# Substitutions in a nanobody against a DUF5615 family PIN-like protein

The target is a DUF5615 family PIN-like protein from Halorutilus salinus: MGFVADEHVPSAVINALRSKGYNVLHAPEVYAQGDDDPELLQNCAKDGRVLLTNDRDFVRLADEKEHSGVIIYTDQKRPPREVLRAVIRIDDAYSGNLKNRTVWLGGWV

Our starting nanobody, numbered sequentially along its chain, is: QVQLQESGGGLVQAGGSLRLSCAASGSVFSIVAAGWYRQAPGKQRELVAHSASGRAPEYADSVKGRFTISRDNAKNTVYLQMNSLKPEDTAVYYCNAVIRDYYGRYNDYWGQGTQVTVSS

Backbone model:
């Protein structure tokens, strides 16, 4: 399971995922400044990567478009280790495939 | 297809220096971001240093002022200059890089690691 973390995901969460050996792109590192939400979701889908975001706007977009998965995590105060544990549980439960699924991280902590 | 290969590890006395290299080969248009991670026996892998274009480098607190990440874009190589080495720096060091290929696509890659051992 590969990820794109949007601009608001804390670096500590990204580093926790990478330290477990996950493949993670950070959107500001690889996408143009000023890309809007539909463009970000489209880029993630082209790359076959799960979008990790705290932005609820992606729920509606994910219902309208094909994608490789969206994980919504809205509580930015969660310890990075707790976020990582939830991601591992999601990965296990879906056998690494979140195609066209929106998953709320809070239900997996 | 891209491969990362770390080199420059080895045995060094405390207080000494090493320079690690991470050479990227294959379809490499540019290295966009890179980092060094390390894993000591019985511990989880941890971030050591990270560099992305247009941003100041980021360092773990335990290495600030002693380690410097840098890149040579002409050689598609990332470096970690490690000074004032301590026994607690002993670990396998891994390179991670975000690479843009010749088709404009982005992917991230891991190297296989290089051992650094610091003796007292």
């Amino acid at each position: 399971m590969g990820f794109v973390a949007d601009e608001h995901v804390p670096s500590a969460v990204i580093n926790a995922l990478r330290s477990k050996g996950y493949n993670v792109l950070h959107a500001p590192e690889v996408y143009a400044q000023g890309d809007d939400d539909p463009e970000l979701l489209q880029n993630c889908a082209k790359d076959g990567r799960v979008l990790l975001t705290n932005d609820r706007d992606f729920v509606r977009l994910a219902d309208e478009k094909e994608h490789s998965g969206v994980i919504i995590y809205t509580d930015q105060k969660r310890p990075p280790r707790e976020v990582l544990r939830a991601v591992i549980r999601i990965d296990d439960a879906y056998s690494g495939n979140l195609k066209n699924r929106t998953v709320w991280l809070g239900g997996w902590v | 297809q891209v491969q990362l290969q770390e080199s420059g590890g080895g045995l060094v006395q405390a207080g000494g220096s090493l320079r690690l290299s991470c050479a990227a080969s294959g379809s490499v248009f540019s290295i966009v971001a890179a980092g060094w991670y390390r894993q000591a026996p019985g511990k989880q892998r941890e971030l050591v240093a990270h560099s992305a274009s247009g941003r100041a480098p980021e360092y773990a607190d335990s290495v600030k002022g002693r380690f410097t990440i840098s890149r040579d874009n002409a050689k598609n190589t990332v470096y970690l200059q490690m000074n004032s080495l301590k026994p607690e720096d002993t670990a396998v060091y891994y390179c991670n890089a975000v690479i843009r290929d010749y088709y404009g696509r982005y992917n991230d890659y891991w190297g296989q690691g290089t051992q650094v051992t610091v003796s007292s």

However plausible they look, all the structures and binding effects here are computed predictions, not measurements.

## V32L and N107D

Our first mutant, V32L with N107D, scores far below the starting design. Beforehand, binder Val32 in CDR1 rests against target Glu29, and Asn107 in CDR3 grazes target Leu25 and Arg49. You might expect an aspartate to pair with that arginine, but the mutant cannot be placed reliably, so contacts offer no explanation.

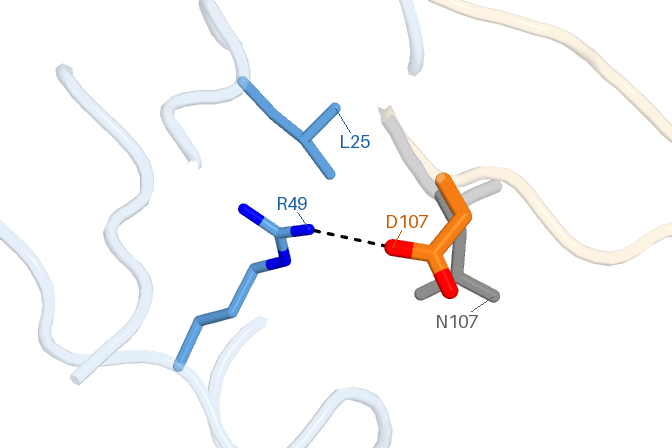
N107D is shown by target Leu25 and Arg49, with the old side chain gray, the new one orange and target residues blue. Only one of the repeated predictions is pictured each time, with dashes for its possible hydrogen bonds; the description keeps to bonds found in a majority of the models.

## F29S, A33S, E58K and Y103S

Together, F29S, A33S, E58K and Y103S are computed to be highly unfavorable. Binder Phe29 and Tyr103 have no steady target partners, while Ala33 brushes target Glu29 and Glu58 brushes target Ser11 and Asn15. Little direct contact is at stake, yet no dependable complex emerges.

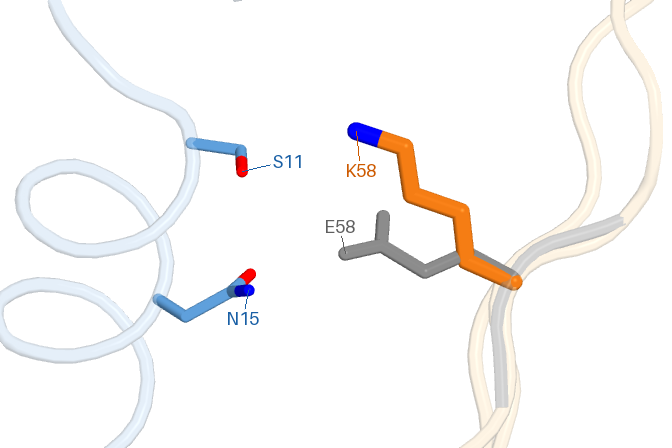
E58K is overlaid on the earlier pose, beside target Ser11 and Asn15.

## A56S and E58K

Pairing A56S with E58K is expected to hurt badly. Binder Ala56 in CDR2 has no lasting target contact to lose, but the mutant's position is uncertain. The charge reversal at 58, shared with the previous mutant, is a suspect, though we never see it alone.

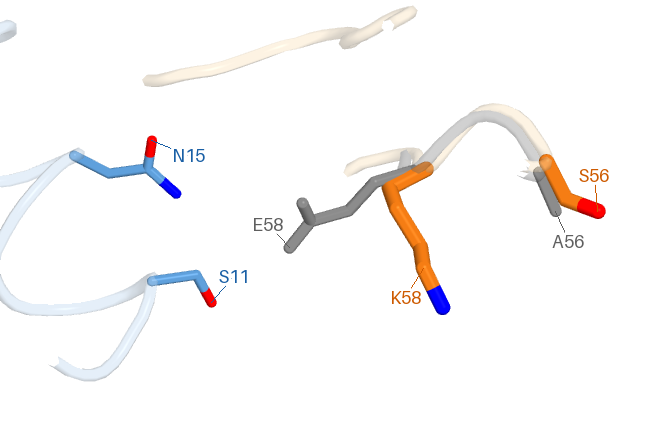
E58K and A56S appear on the earlier pose with target Ser11 and Asn15.

## R55W and E58Q

R55W with E58Q scores above the start and becomes the working design. Binder Arg55 only skims target His26 and Pro28, whereas Trp55 lies against Pro28. An aromatic face suits a proline ring, which may explain the gain. Binder Gln58 has no steady target contact, though removing a charge there could also contribute.

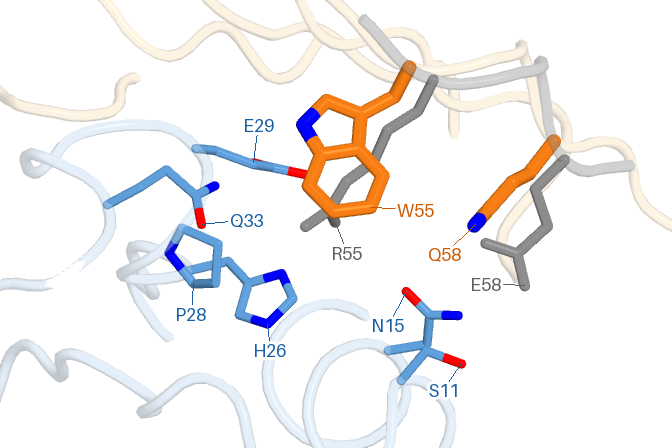
R55W and E58Q are drawn with target Asn15, His26, Pro28 and Gln33.

## A33S, W55R, N107D and D108N

The mutant carrying A33S, W55R, N107D and D108N is inferior to the working design by the score. Binder Ser33 gains a hydrogen bond to target Glu29, and Asp107 bonds to target Asn23 and forms a salt bridge with Arg49.

Against that, binder Asn108 keeps a backbone bond and packing with target Asn23 but loses the aspartate's other target contacts: hydrogen bonds to Asn23 and the Val24 backbone, packing against Leu25, and a salt bridge with Arg49. The tryptophan's contact goes too, as does binder His50's bond to target Glu29. These losses seem to outweigh the gains.

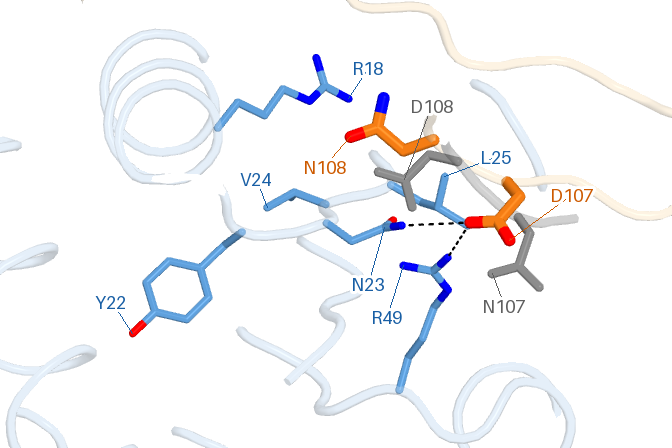
D108N and N107D are shown near target Asn23, Val24, Leu25 and Arg49.

## Y106E and D108E

Y106E with D108E scores far below the working design. Binder Tyr106 leans on target Val30 and hydrogen-bonds to its backbone. Glutamate probably suits that nonpolar side chain poorly, and a longer acid at 108 may misalign the polar contacts, but we have no trustworthy structure to check.

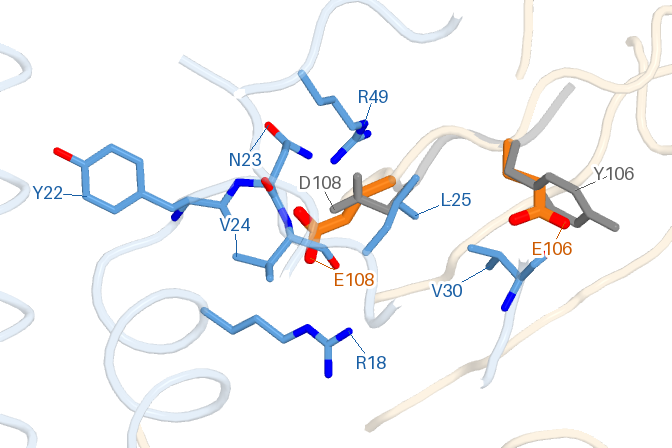
D108E and Y106E are laid onto the earlier pose by target Asn23, Val30 and Arg49.

## N96S, V98L, Y106S and D108S

Combining N96S, V98L, Y106S and D108S is computed to be very unfavorable. In the working design, binder Asn96 grazes target Arg18 and Val98 sits against target Leu25. The serines at 106 and 108 may be too short to replace the old contacts, although the mutant's placement is unresolved.

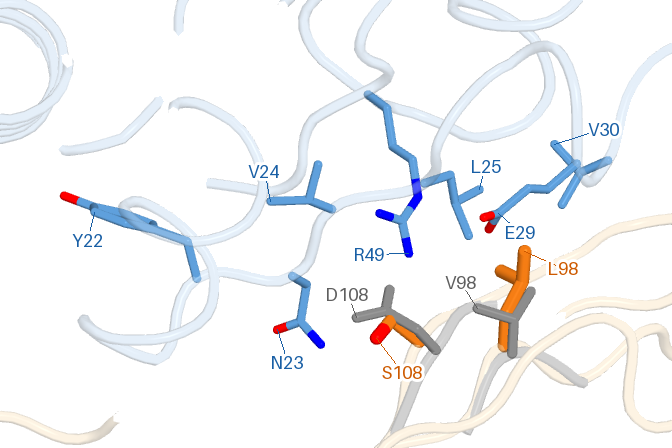
D108S and V98L appear on the earlier pose with target Asn23, Leu25 and Glu29.

## V32P, A52T, R105W and N107T

V32P, A52T, R105W and N107T are expected to hurt greatly as a set. Of the original binder residues, only Ala52 makes a firm contact, with target Glu29. Proline might distort CDR1, or threonine might fit awkwardly at 52; without a credible complex we cannot tell.

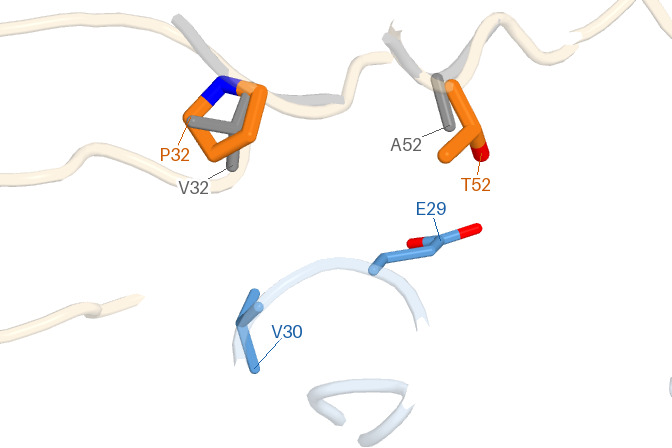
A52T and V32P are overlaid on the earlier pose near target Glu29 and Val30.

## D108E and Y109L

With D108E and Y109L, the mutant is far inferior by the score. It has no reliable orientation on the target. Since binder Tyr109 has no steady target partner, suspicion falls on 108, where keeping the charge may not preserve the geometry around target Asn23 and Arg49.

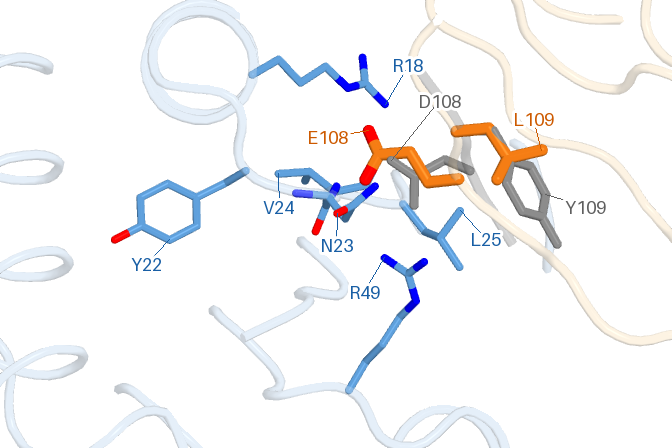
D108E and Y109L sit on the earlier pose beside target Asn23, Val24 and Arg49.

## D108Y and Y109R

D108Y plus Y109R also scores far below the working design. Tyrosine cannot form the aspartate's salt bridge with target Arg49, and its ring may be too bulky here. The predicted complex is too uncertain to confirm a cause.

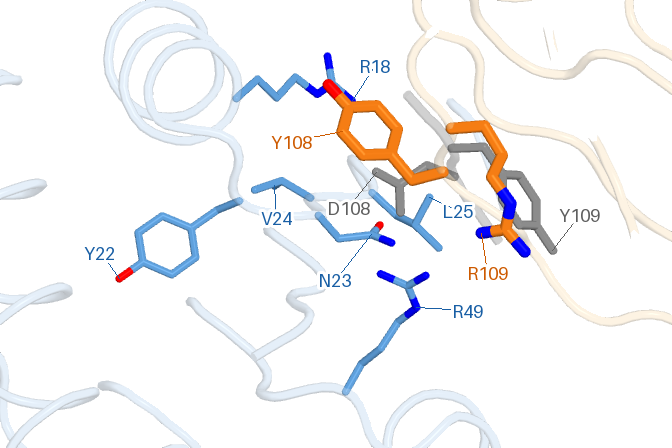
D108Y and Y109R are drawn with target Arg18, Asn23 and Arg49.

## Y106P and D108L

Y106P with D108L is computed to be strongly favorable, and we carry both forward. Binder Pro106 gives up the tyrosine's hydrogen bond but nestles against target Leu25 as well as Val30. Leu108 loses the aspartate's polar side-chain contacts, keeps the backbone bond to target Asn23, and presses against Asn23 and Arg18.

Elsewhere, binder Tyr37 trades packing with target Arg18 for a hydrogen bond to Asn15, and binder Arg100 bonds to the target's Val30 backbone. So the salt bridge is dispensable in this setting. Nonpolar fit plausibly compensates, but we cannot divide the credit between the substitutions.

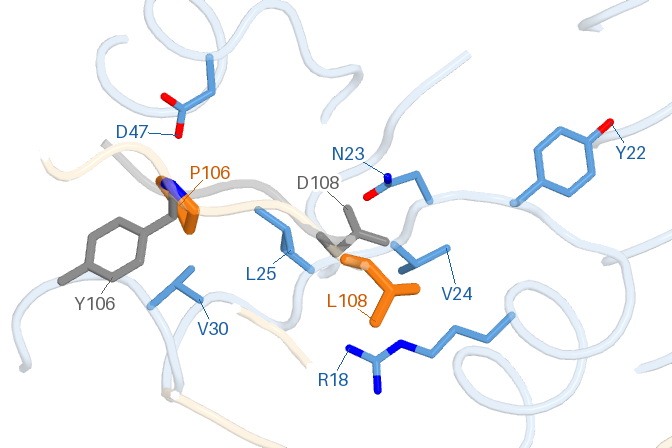
D108L and Y106P are shown among target Arg18, Asn23, Leu25 and Val30.

## N107K and L108P

N107K with L108P scores far below the new working design. Binder Asn107 now hydrogen-bonds to target Arg49, where lysine would meet a like charge. Proline lacks an amide hydrogen and could disrupt the backbone bond from 108 to target Asn23. Both ideas are inferences, since the mutant cannot be positioned with confidence.

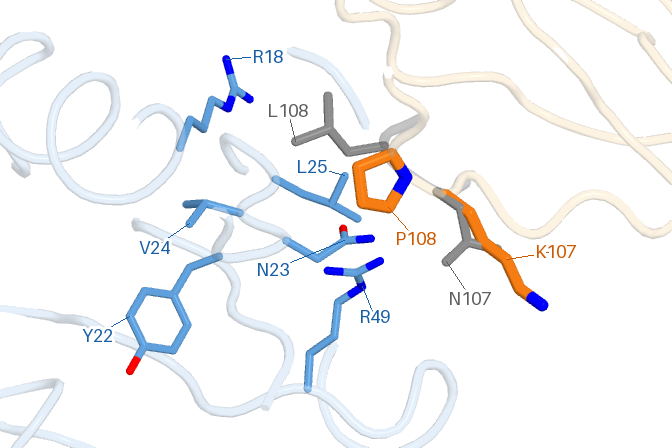
L108P and N107K are laid onto the earlier pose near target Arg18, Asn23 and Arg49.

## A52V and W55V

The pair A52V and W55V is expected to hurt severely. Binder Val52 still meets target Glu29, as alanine does, but Val55 loses the contact with target Pro28. That supports a role for the broad tryptophan ring, without isolating it.

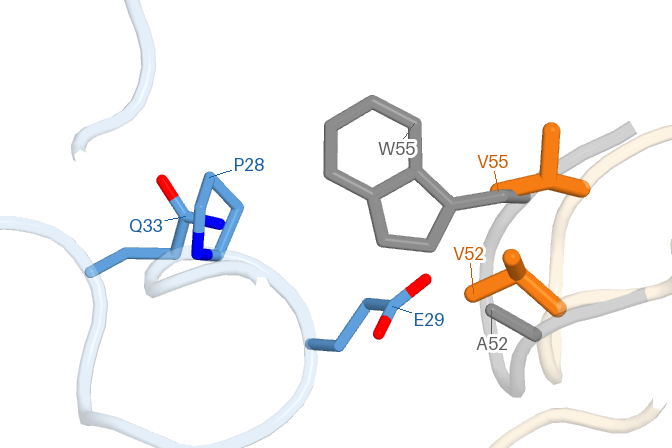
A52V and W55V appear with target Pro28, Glu29 and Gln33.

## R100D and L108P

By the score, R100D with L108P is far inferior. No convincing complex appears. Aspartate cannot donate binder Arg100's hydrogen bond to the target's Val30 backbone, and proline again may upset the backbone at 108.

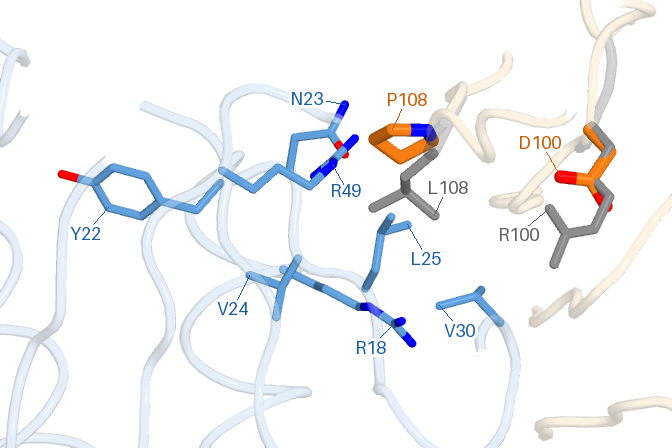
L108P and R100D are overlaid on the earlier pose with target Arg18, Asn23 and Val30.

## V32N, A52I, N96V and N107T

V32N, A52I, N96V and N107T are together expected to help, and all four join the working design. Binder Asn32 swaps packing against target Glu29 for a hydrogen bond to its backbone. Ile52 reaches target Pro28 as well as Glu29, and binder Ala33 and His50 also close around that glutamate.

Meanwhile, binder Val96 has no steady target contact, Thr107 loses the bond to target Arg49, and binder Arg45 loses its backbone bond to target Ser19. A closer fit around the target's Pro28 and Glu29 is the likeliest source of the gain.

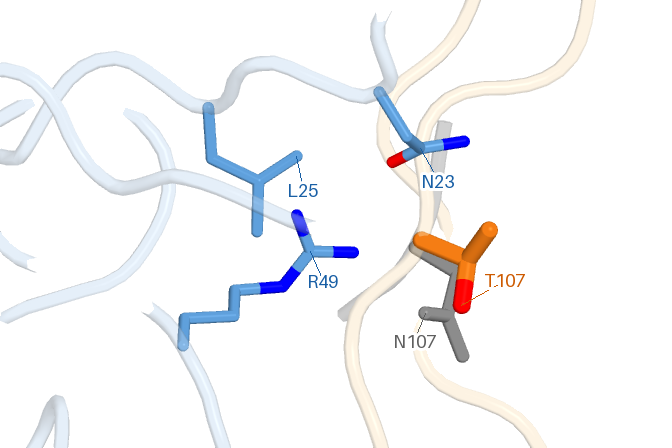
N107T is drawn beside target Asn23, Leu25 and Arg49.

## I52L and P106I

I52L with P106I is computed to be very unfavorable. Binder Leu52 retains target Pro28 and Glu29. Pro106, however, now contacts target Leu25, Val30 and Asp47 and bonds through its backbone to Arg49, while Ile106 keeps only Val30. Binder Arg100 also loses its hydrogen bond, and new bonds from Thr107 to target Asn23 and Arg49 apparently fail to compensate.

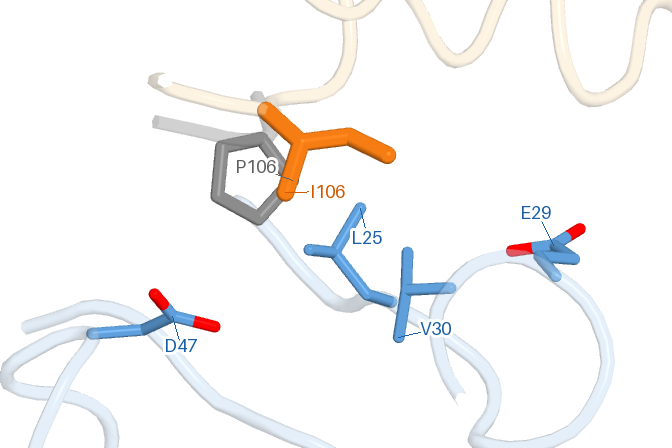
P106I is shown with target Leu25, Glu29, Val30 and Asp47.

## I52L and P106T

I52L with P106T likewise scores far below the working design. Binder Thr106 holds only target Val30, and the changes at binder Arg100 and Thr107 recur. Binder His50 and Trp55 also lose packing with target Glu29 and Gln33, respectively. Proline's ring probably shapes the loop for this surface, though both mutants share Leu52, which could contribute.

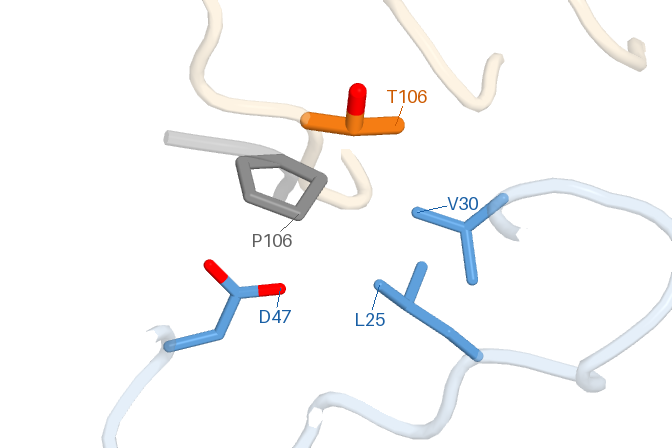
P106T appears beside target Leu25, Val30 and Asp47.

## V32N, A52I, R55W, E58Q, N96V, Y106P, N107T and D108L

The best design overall carries these eight substitutions, scores far above the start and has a confidently predicted interface: QVQLQESGGGLVQAGGSLRLSCAASGSVFSINAAGWYRQAPGKQRELVAHSISGWAPQYADSVKGRFTISRDNAKNTVYLQMNSLKPEDTAVYYCVAVIRDYYGRPTLYWGQGTQVTVSS

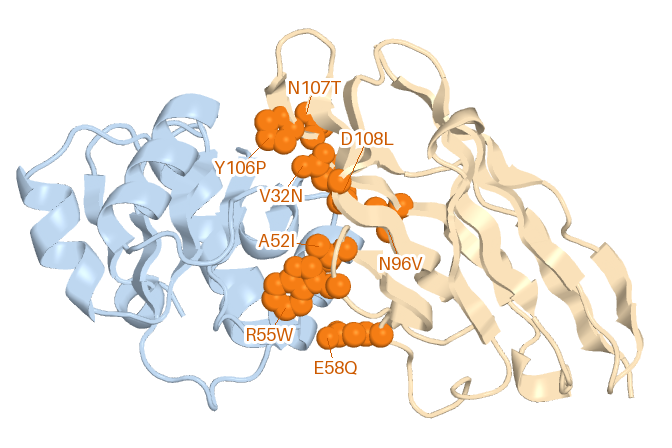
The whole final complex shows the target in pale blue, the binder in pale orange and the substituted side chains as orange spheres.

So what does this target want? Around its helical Pro28 and Glu29, the predictions favor a binder with a broad aromatic at 55, isoleucine at 52, and hydrogen-bonding partners in Asn32 and His50. Across target Leu25 and Val30, they favor compact nonpolar residues, binder Val98 and Pro106, with Arg100 bonding to the target backbone. At target Arg18, they favor packing from binder Leu108 and framework Trp110, flanked by the backbone bond from 108 to target Asn23 and by binder Tyr37 on target Asn15.

The predictions disfavor mutants that put lysine at binder position 58, replace Trp55 or Pro106, or put proline, glutamate or tyrosine at 108. Each of those comes with other substitutions, so treat them as cautions. Overall, the predictions favor close packing backed by hydrogen bonds to the main chain, even at the price of a salt bridge.